Side-chain edits in a nanobody directed at a phage tail assembly protein

The site on this target, a phage tail assembly protein from an archaeon, posed a problem of mixed chemistry. Its helices and loops placed leucine, phenylalanine and alanine close to both acidic and basic residues, so a binder had to cover nonpolar surface without leaving the neighbouring charges deprived of water or partners. The structures and effects on binding described here came from computation, and are presumably sensible estimates rather than measurements.

Target sequence: MGSLERFLGKSKEIVIDGDKITLQPLKVKEMAEFNIKEPTPEQENALVKAMINLSIFGTSDKEIDELPLSVALQLIEEISKFNGFTDERVTKITEALRKRKSGK

Starting nanobody (VHH) sequence: DVQLVESGGGLVQPGGSLRLSCAASGDISTFNIVGWYRQAPGKQRELVATILTSGLPNYADSVKGRFTISRDNAKNTVYLQMNSLRPEDTAVYYCNARRKTESGDTDEYWGQGTLVTVSS

Folding the sequences together gives this model.
């Protein structure tokens, strides 16, 4: 691990609707899963769940599927800010999530 | 501690098929990302395919359309169906499983590998 060790394990607490949530950073080696060009709506939904699963310990796909859209969007925005995602990337993810809500 | 044991490797002719299995000694459903990597003689280990808890796969460009990854959490097993095999697919294939811990560390496990040889 060596010279970069001090950057490991830096979590962040956020508050959504009065509840504290601990975010863990996404790691460089995990980003390969987020490099899908022109993902289908189903693929985007799975990527959203992976973002949340990898950032918040103990979450399940079922639990995430039951989230209110407003909470899911807040989580994605906070996770994106924490990890330094570009505005373009965040916009694509949130737009895809909003579109899928119309079919649910 | 989790052990991963690959099986299903062997010698096959070009155009043939093989199905690799990776049996886990622990609960595979706790792993966020499970996948297959390969290492050809004299080369670095490279990604072949991964699969998320949701079942979403990701493939290296060199294997897209020919290989299919799946996971069966009930059987604690990950599979790689390899079709239309080419000599360039010759390698030792390794199973890999990763999960995030509560403290944010990553638990990562590797199998010992299974040899696939594609030769006429």

Residues were numbered sequentially along each chain, not by an antibody scheme. Each candidate was made from, and compared with, the best design so far, called the template. All edits were in the binder.

The first candidate combined N58W in CDR2 with R98V in CDR3 and was predicted to impair binding severely. Both original residues lay at the margin of the interface, N58 near target A32 and E33, and R98 near target K29 and E33. The edited binder could not be placed reliably. The bulk of tryptophan or the loss of a positive charge near the glutamate may have been responsible.

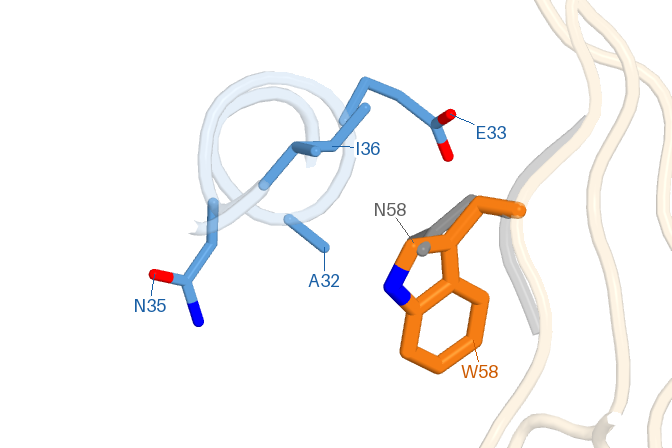
N58W near target A32, E33, N35 and I36, with the variant laid onto the earlier pose, the old side chain in gray, the new one in orange and target residues in blue. Only one of the repeated predictions is pictured each time, with dashes for its possible hydrogen bonds; the text counts only contacts that most of the models share.

S54W, alone in CDR2, was predicted to destabilize the complex greatly. The serine had rested against target A46 and formed a backbone hydrogen bond to target D61. With tryptophan no dependable arrangement emerged, suggesting that this part of the loop ran too close to the target to admit a large ring.

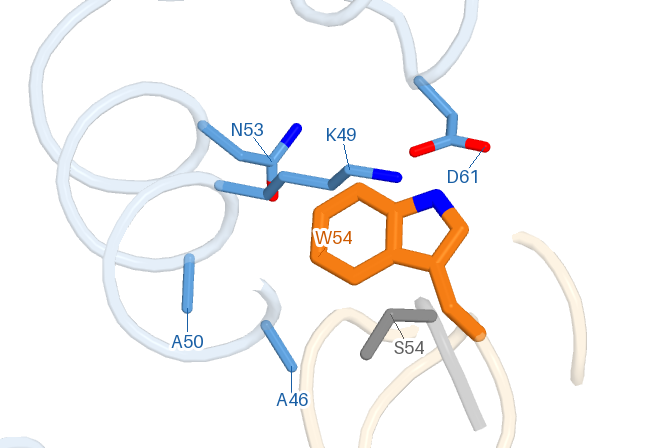
S54W with target A46, K49, A50, N53 and D61.

Pairing N32Y in CDR1 with S54R was also predicted to impair binding heavily. Binder N32 had lain against target L54, and the new complex was too uncertain for contacts to be assigned. Arginine, like tryptophan, is much larger than serine, so crowding at position 54 was again plausible, although the tyrosine could have contributed.

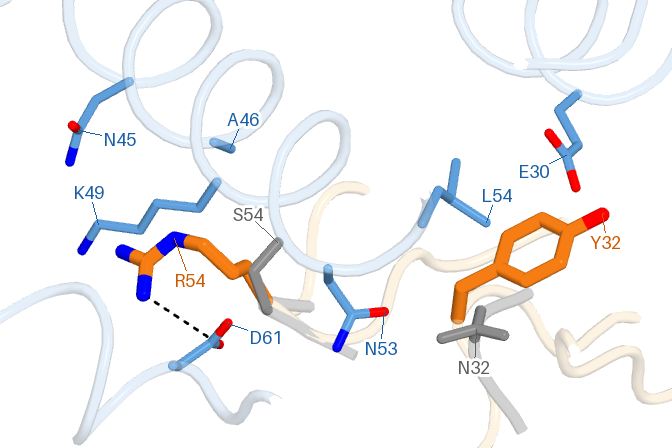
S54R and N32Y with target residues including A46, K49, N53, L54 and D61.

The adjacent CDR2 edits L52F and T53S were predicted to improve binding, and both entered the template. Leucine had packed only against target E33, whereas phenylalanine also reached target F34, A50 and L54. Serine kept the threonine's hydrogen bond to target N53 but not the one to D61. Nearby, binder N32 gained a hydrogen bond to target N53, and binder S54 traded its bond to target D61 for one to the backbone of A46 while settling against K49. Binder T50 lost its hydrogen bond to target E33, and binder T106 its contact with target K29. Coverage of the nonpolar patch by the aromatic ring probably outweighed these losses, though neither edit was tested alone.

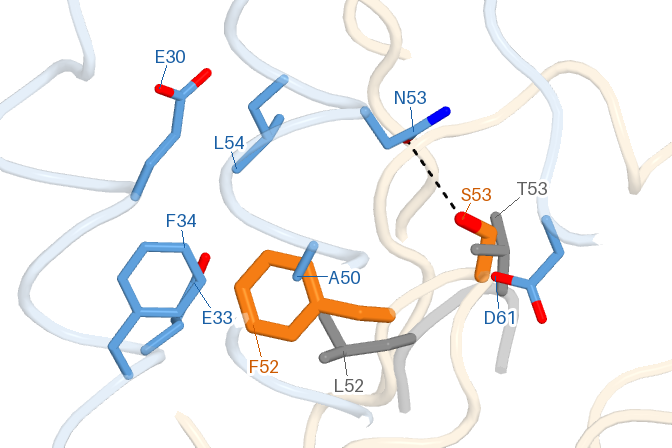
L52F and T53S with target residues including E33, F34, A50, N53, L54 and D61.

In CDR3, K100R was predicted to stabilize the complex and was carried forward. Arginine preserved the lysine's salt bridge to target E30 and its hydrogen bonds to the backbone of target P25 and L54, and it added packing against L54. Its flat guanidinium group can donate hydrogen bonds in several directions while lying on a nonpolar side chain, which apparently compensated for the nearby positive charge of target K27.

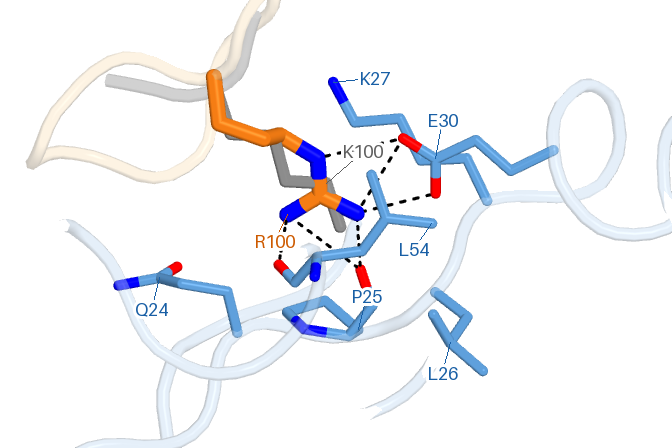
K100R with target Q24, P25, L26, K27, E30 and L54.

A candidate carrying V34L in CDR1 with R99Q and D105L in CDR3 was predicted to improve binding and became the template. Binder positions 34 and 99 made no persistent target contact before or after. At position 105, an aspartate that had only grazed target K27 gave way to a leucine resting on target L8. Binder T50 came to pack against target E33 as binder I33 ceased to, and binder T106 lost its hydrogen bond to target K27. The new nonpolar contact was the most direct explanation, but the other edits may have helped by shaping the loops.

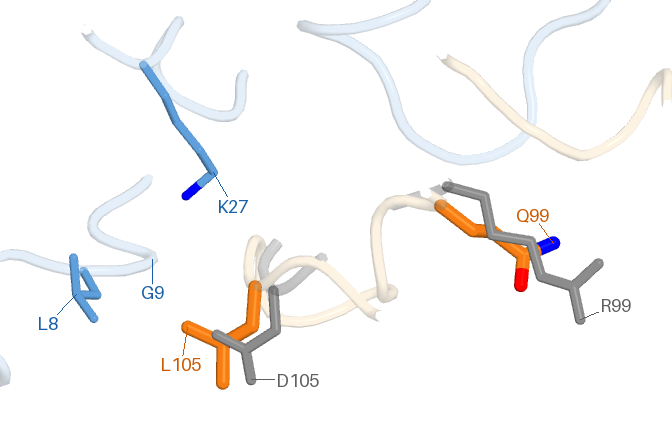
D105L and R99Q with target L8, G9 and K27.

P57L in CDR2 together with S103R in CDR3 left predicted binding essentially unchanged, and the template was retained. Position 57 still only brushed target I36, and position 103 stayed at the fringe of target G9 and Q24. Elsewhere, binder S54 gained contact with target A50, while binder T50, L56 and R100 lost interactions with target E33, Q43 and Q24, respectively, with little net effect.

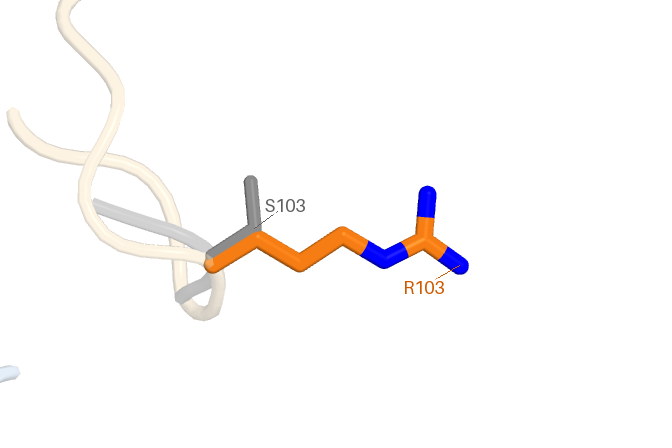
S103R, with no target residue close enough to be drawn.

S103D alone was predicted neither to stabilize nor to destabilize the complex appreciably, and it was not kept. Like serine, aspartate scarcely reached target G9 and Q24. Tolerance of either charge suggested that this side chain faced mostly solvent.

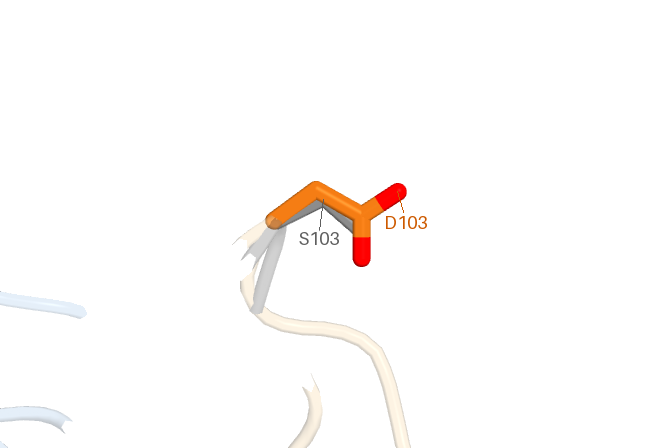
S103D, with no target residue near enough to appear.

The combination of I33L in CDR1 with T50L and L56F in CDR2 was predicted to impair binding. Both new leucines reached target F34, and binder Y37, L47 and N58 gained interactions with target E33. However, binder L56 had nestled among target F34, I36, Q43, A46 and L47, whereas phenylalanine met only E42, Q43 and A46, a more polar setting. Binder F52 also lost target E33 and L54, and binder S54 lost its hydrogen bond to the target backbone. The added contacts seemingly failed to repay the disturbed fit of CDR2, though no single edit could be blamed.

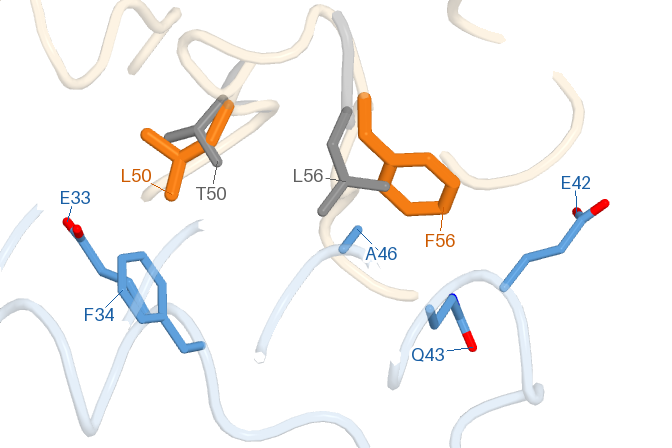
L56F and T50L with target E33, F34, E42, Q43 and A46, the old binder laid onto the new pose.

T50N in CDR2, with R98Y and S103L in CDR3, was predicted to destabilize the complex sharply. In the template, R98 lay against target K29, despite their like charges, and formed a salt bridge with target E33. Tyrosine packed against target K29 and E30 and hydrogen-bonded to E30, but could not supply the ion pair. Binder N50 and N58 formed hydrogen bonds to target E33, and L103 remained peripheral. Binder L56 lost contact with target F34, and binder T101 its backbone bond to target Q24. One reading was that neutral donors were poor substitutes for a charge beside target E33.

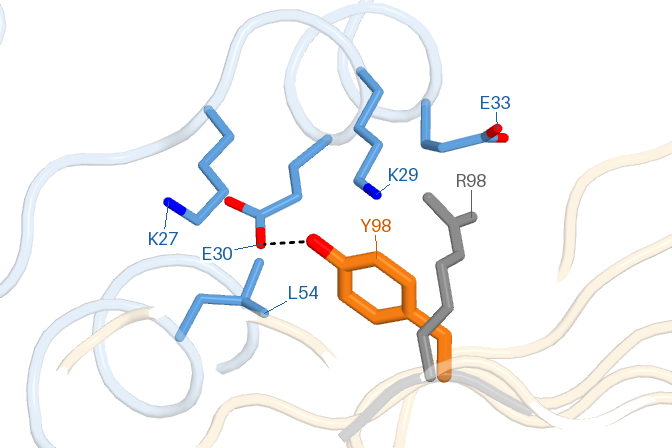
R98Y with target K27, K29, E30, E33 and L54.

Introducing I33Y in CDR1 with R100W and L105T in CDR3 was predicted to impair binding greatly. In the template, R100 paired with target E30, hydrogen-bonded to target Q24 and the backbone of P25 and L54, and packed against K27 and L54. Binder L105 covered target L8, while I33 made only glancing contacts. No credible binding geometry was found after the edits. Tryptophan's inability to reproduce the arginine's polar network was a likely cause, though not an isolated one.

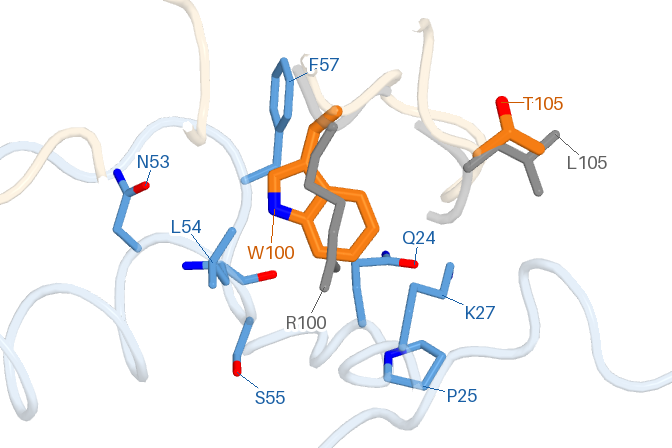
R100W and L105T with target residues including Q24, P25, K27, L54 and F57.

When R100W was paired instead with G104S, also in CDR3, the edits were again predicted to destabilize the complex severely, and the binder's position was unresolved. G104 had formed a backbone hydrogen bond to target K27, possibly in a conformation that suits glycine best. The repeated result strengthened the case against tryptophan at position 100 without clearing the serine.

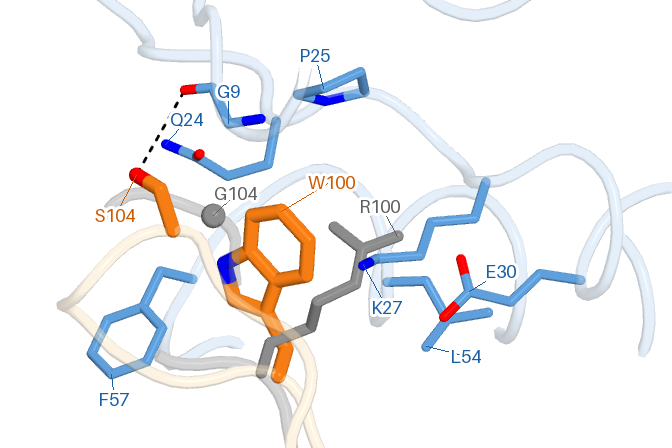
R100W and G104S with target residues including Q24, P25, K27, E30 and L54.

T50K in CDR2 with G104E in CDR3 was predicted to impair binding by a wide margin. T50 had packed against target E33, and G104 had bonded to target K27. Although each new charge was opposite to that of its target neighbour, no trustworthy complex resulted. Lysine may have been too long for the space, or a side chain at position 104 may have distorted the loop.

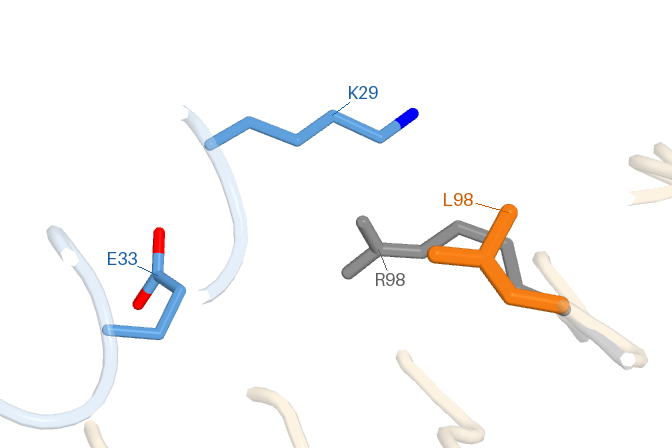
R98L with target K29 and E33.



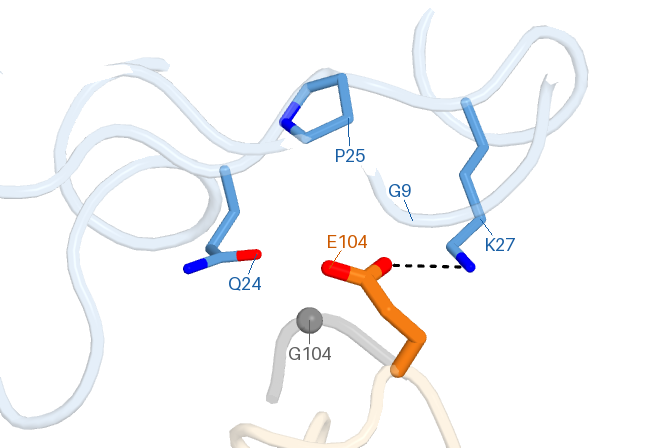
G104E with target G9, Q24, P25 and K27.

A further candidate, tried just before T50K and G104E, combined T50I in CDR2 with R98L and T101S in CDR3 and was predicted to destabilize the complex strongly. Isoleucine still packed against target E33, and serine kept the backbone bond to target Q24, but L98 lost the salt bridge to target E33 and hardly reached K29. Binder N58 exchanged packing for a hydrogen bond with target E33, binder L56 lost target F34, and binder R100 lost its bond to target Q24. As with valine and tyrosine at position 98, removal of the charge was a plausible cause.

F52M in CDR2 with S103Y in CDR3 was predicted to impair binding severely. Methionine touched the same target residues as phenylalanine, and tyrosine remained at the edge of the site. The only loss was the hydrogen bond from binder R100 to target Q24, which had also disappeared in a neutral candidate. The contacts therefore did not explain the outcome, although a flexible chain may have filled the patch less well than a ring.

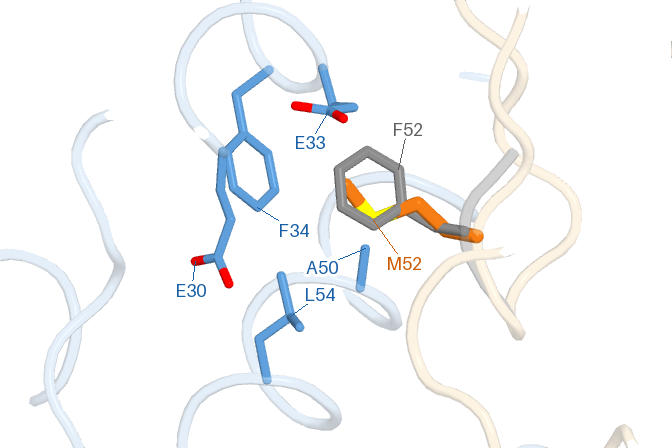
F52M with target E30, E33, F34, A50 and L54.

Together, F52V in CDR2 and T101S in CDR3 were predicted to destabilize the complex greatly. The shorter valine retained target F34 and A50 but lost E33 and L54, and binder L56 also drew away from target F34. Because S101 preserved the backbone bond to target Q24, reduced coverage at position 52 was the likelier cause.

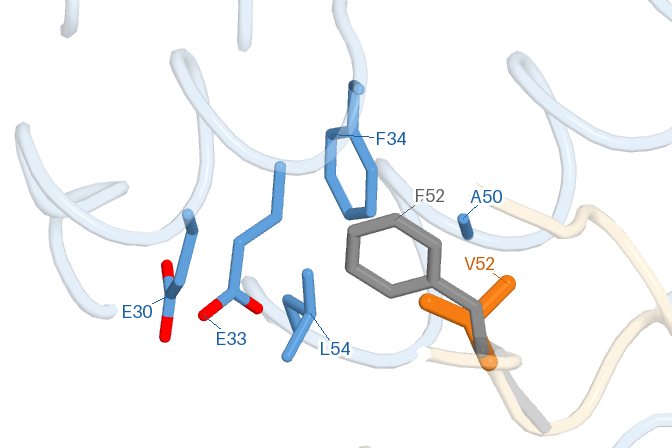
F52V with target E30, E33, F34, A50 and L54.

The best design overall carried V34L, L52F, T53S, R99Q, K100R and D105L. It was predicted to bind far better than the starting nanobody, and its interface was modelled with confidence.

Final sequence: DVQLVESGGGLVQPGGSLRLSCAASGDISTFNILGWYRQAPGKQRELVATIFSSGLPNYADSVKGRFTISRDNAKNTVYLQMNSLRPEDTAVYYCNARQRTESGLTDEYWGQGTLVTVSS

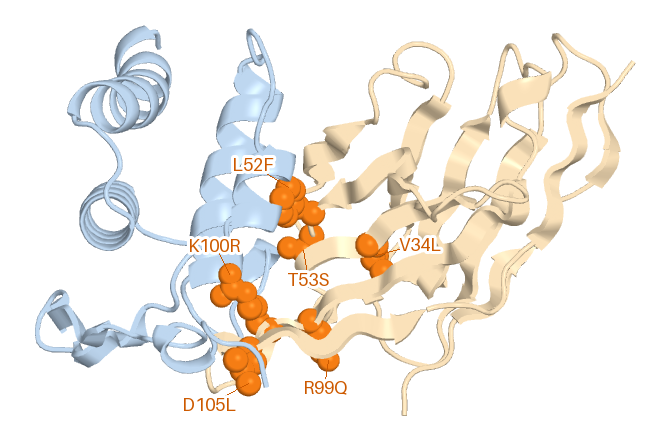
The whole final complex, with the target in pale blue, the binder in pale orange and side chains that differ from the start as orange spheres.

Against this target, the predictions favored a CDR2 that covered the nonpolar surface, with phenylalanine at position 52 on target F34, A50 and L54, and leucine at 56 beside target I36 and L47. Small polar residues at binder positions 32, 53 and 54 supplied hydrogen bonds to target N53 and the backbone of A46. In CDR3 they favored arginines at 98 and 100, paired with target E33 and E30, glycine at 104, and leucine at 105 against target L8. The backbone of binder T101 and E102 held target Q24, and binder E108 paired with target K29, while binder position 103 accepted either charge without benefit. The predictions argued most directly against bulk at position 54. With less certainty, because the edits came in combinations, they also argued against replacing F52 or either arginine, enlarging positions 50 and 56, or adding a side chain at 104.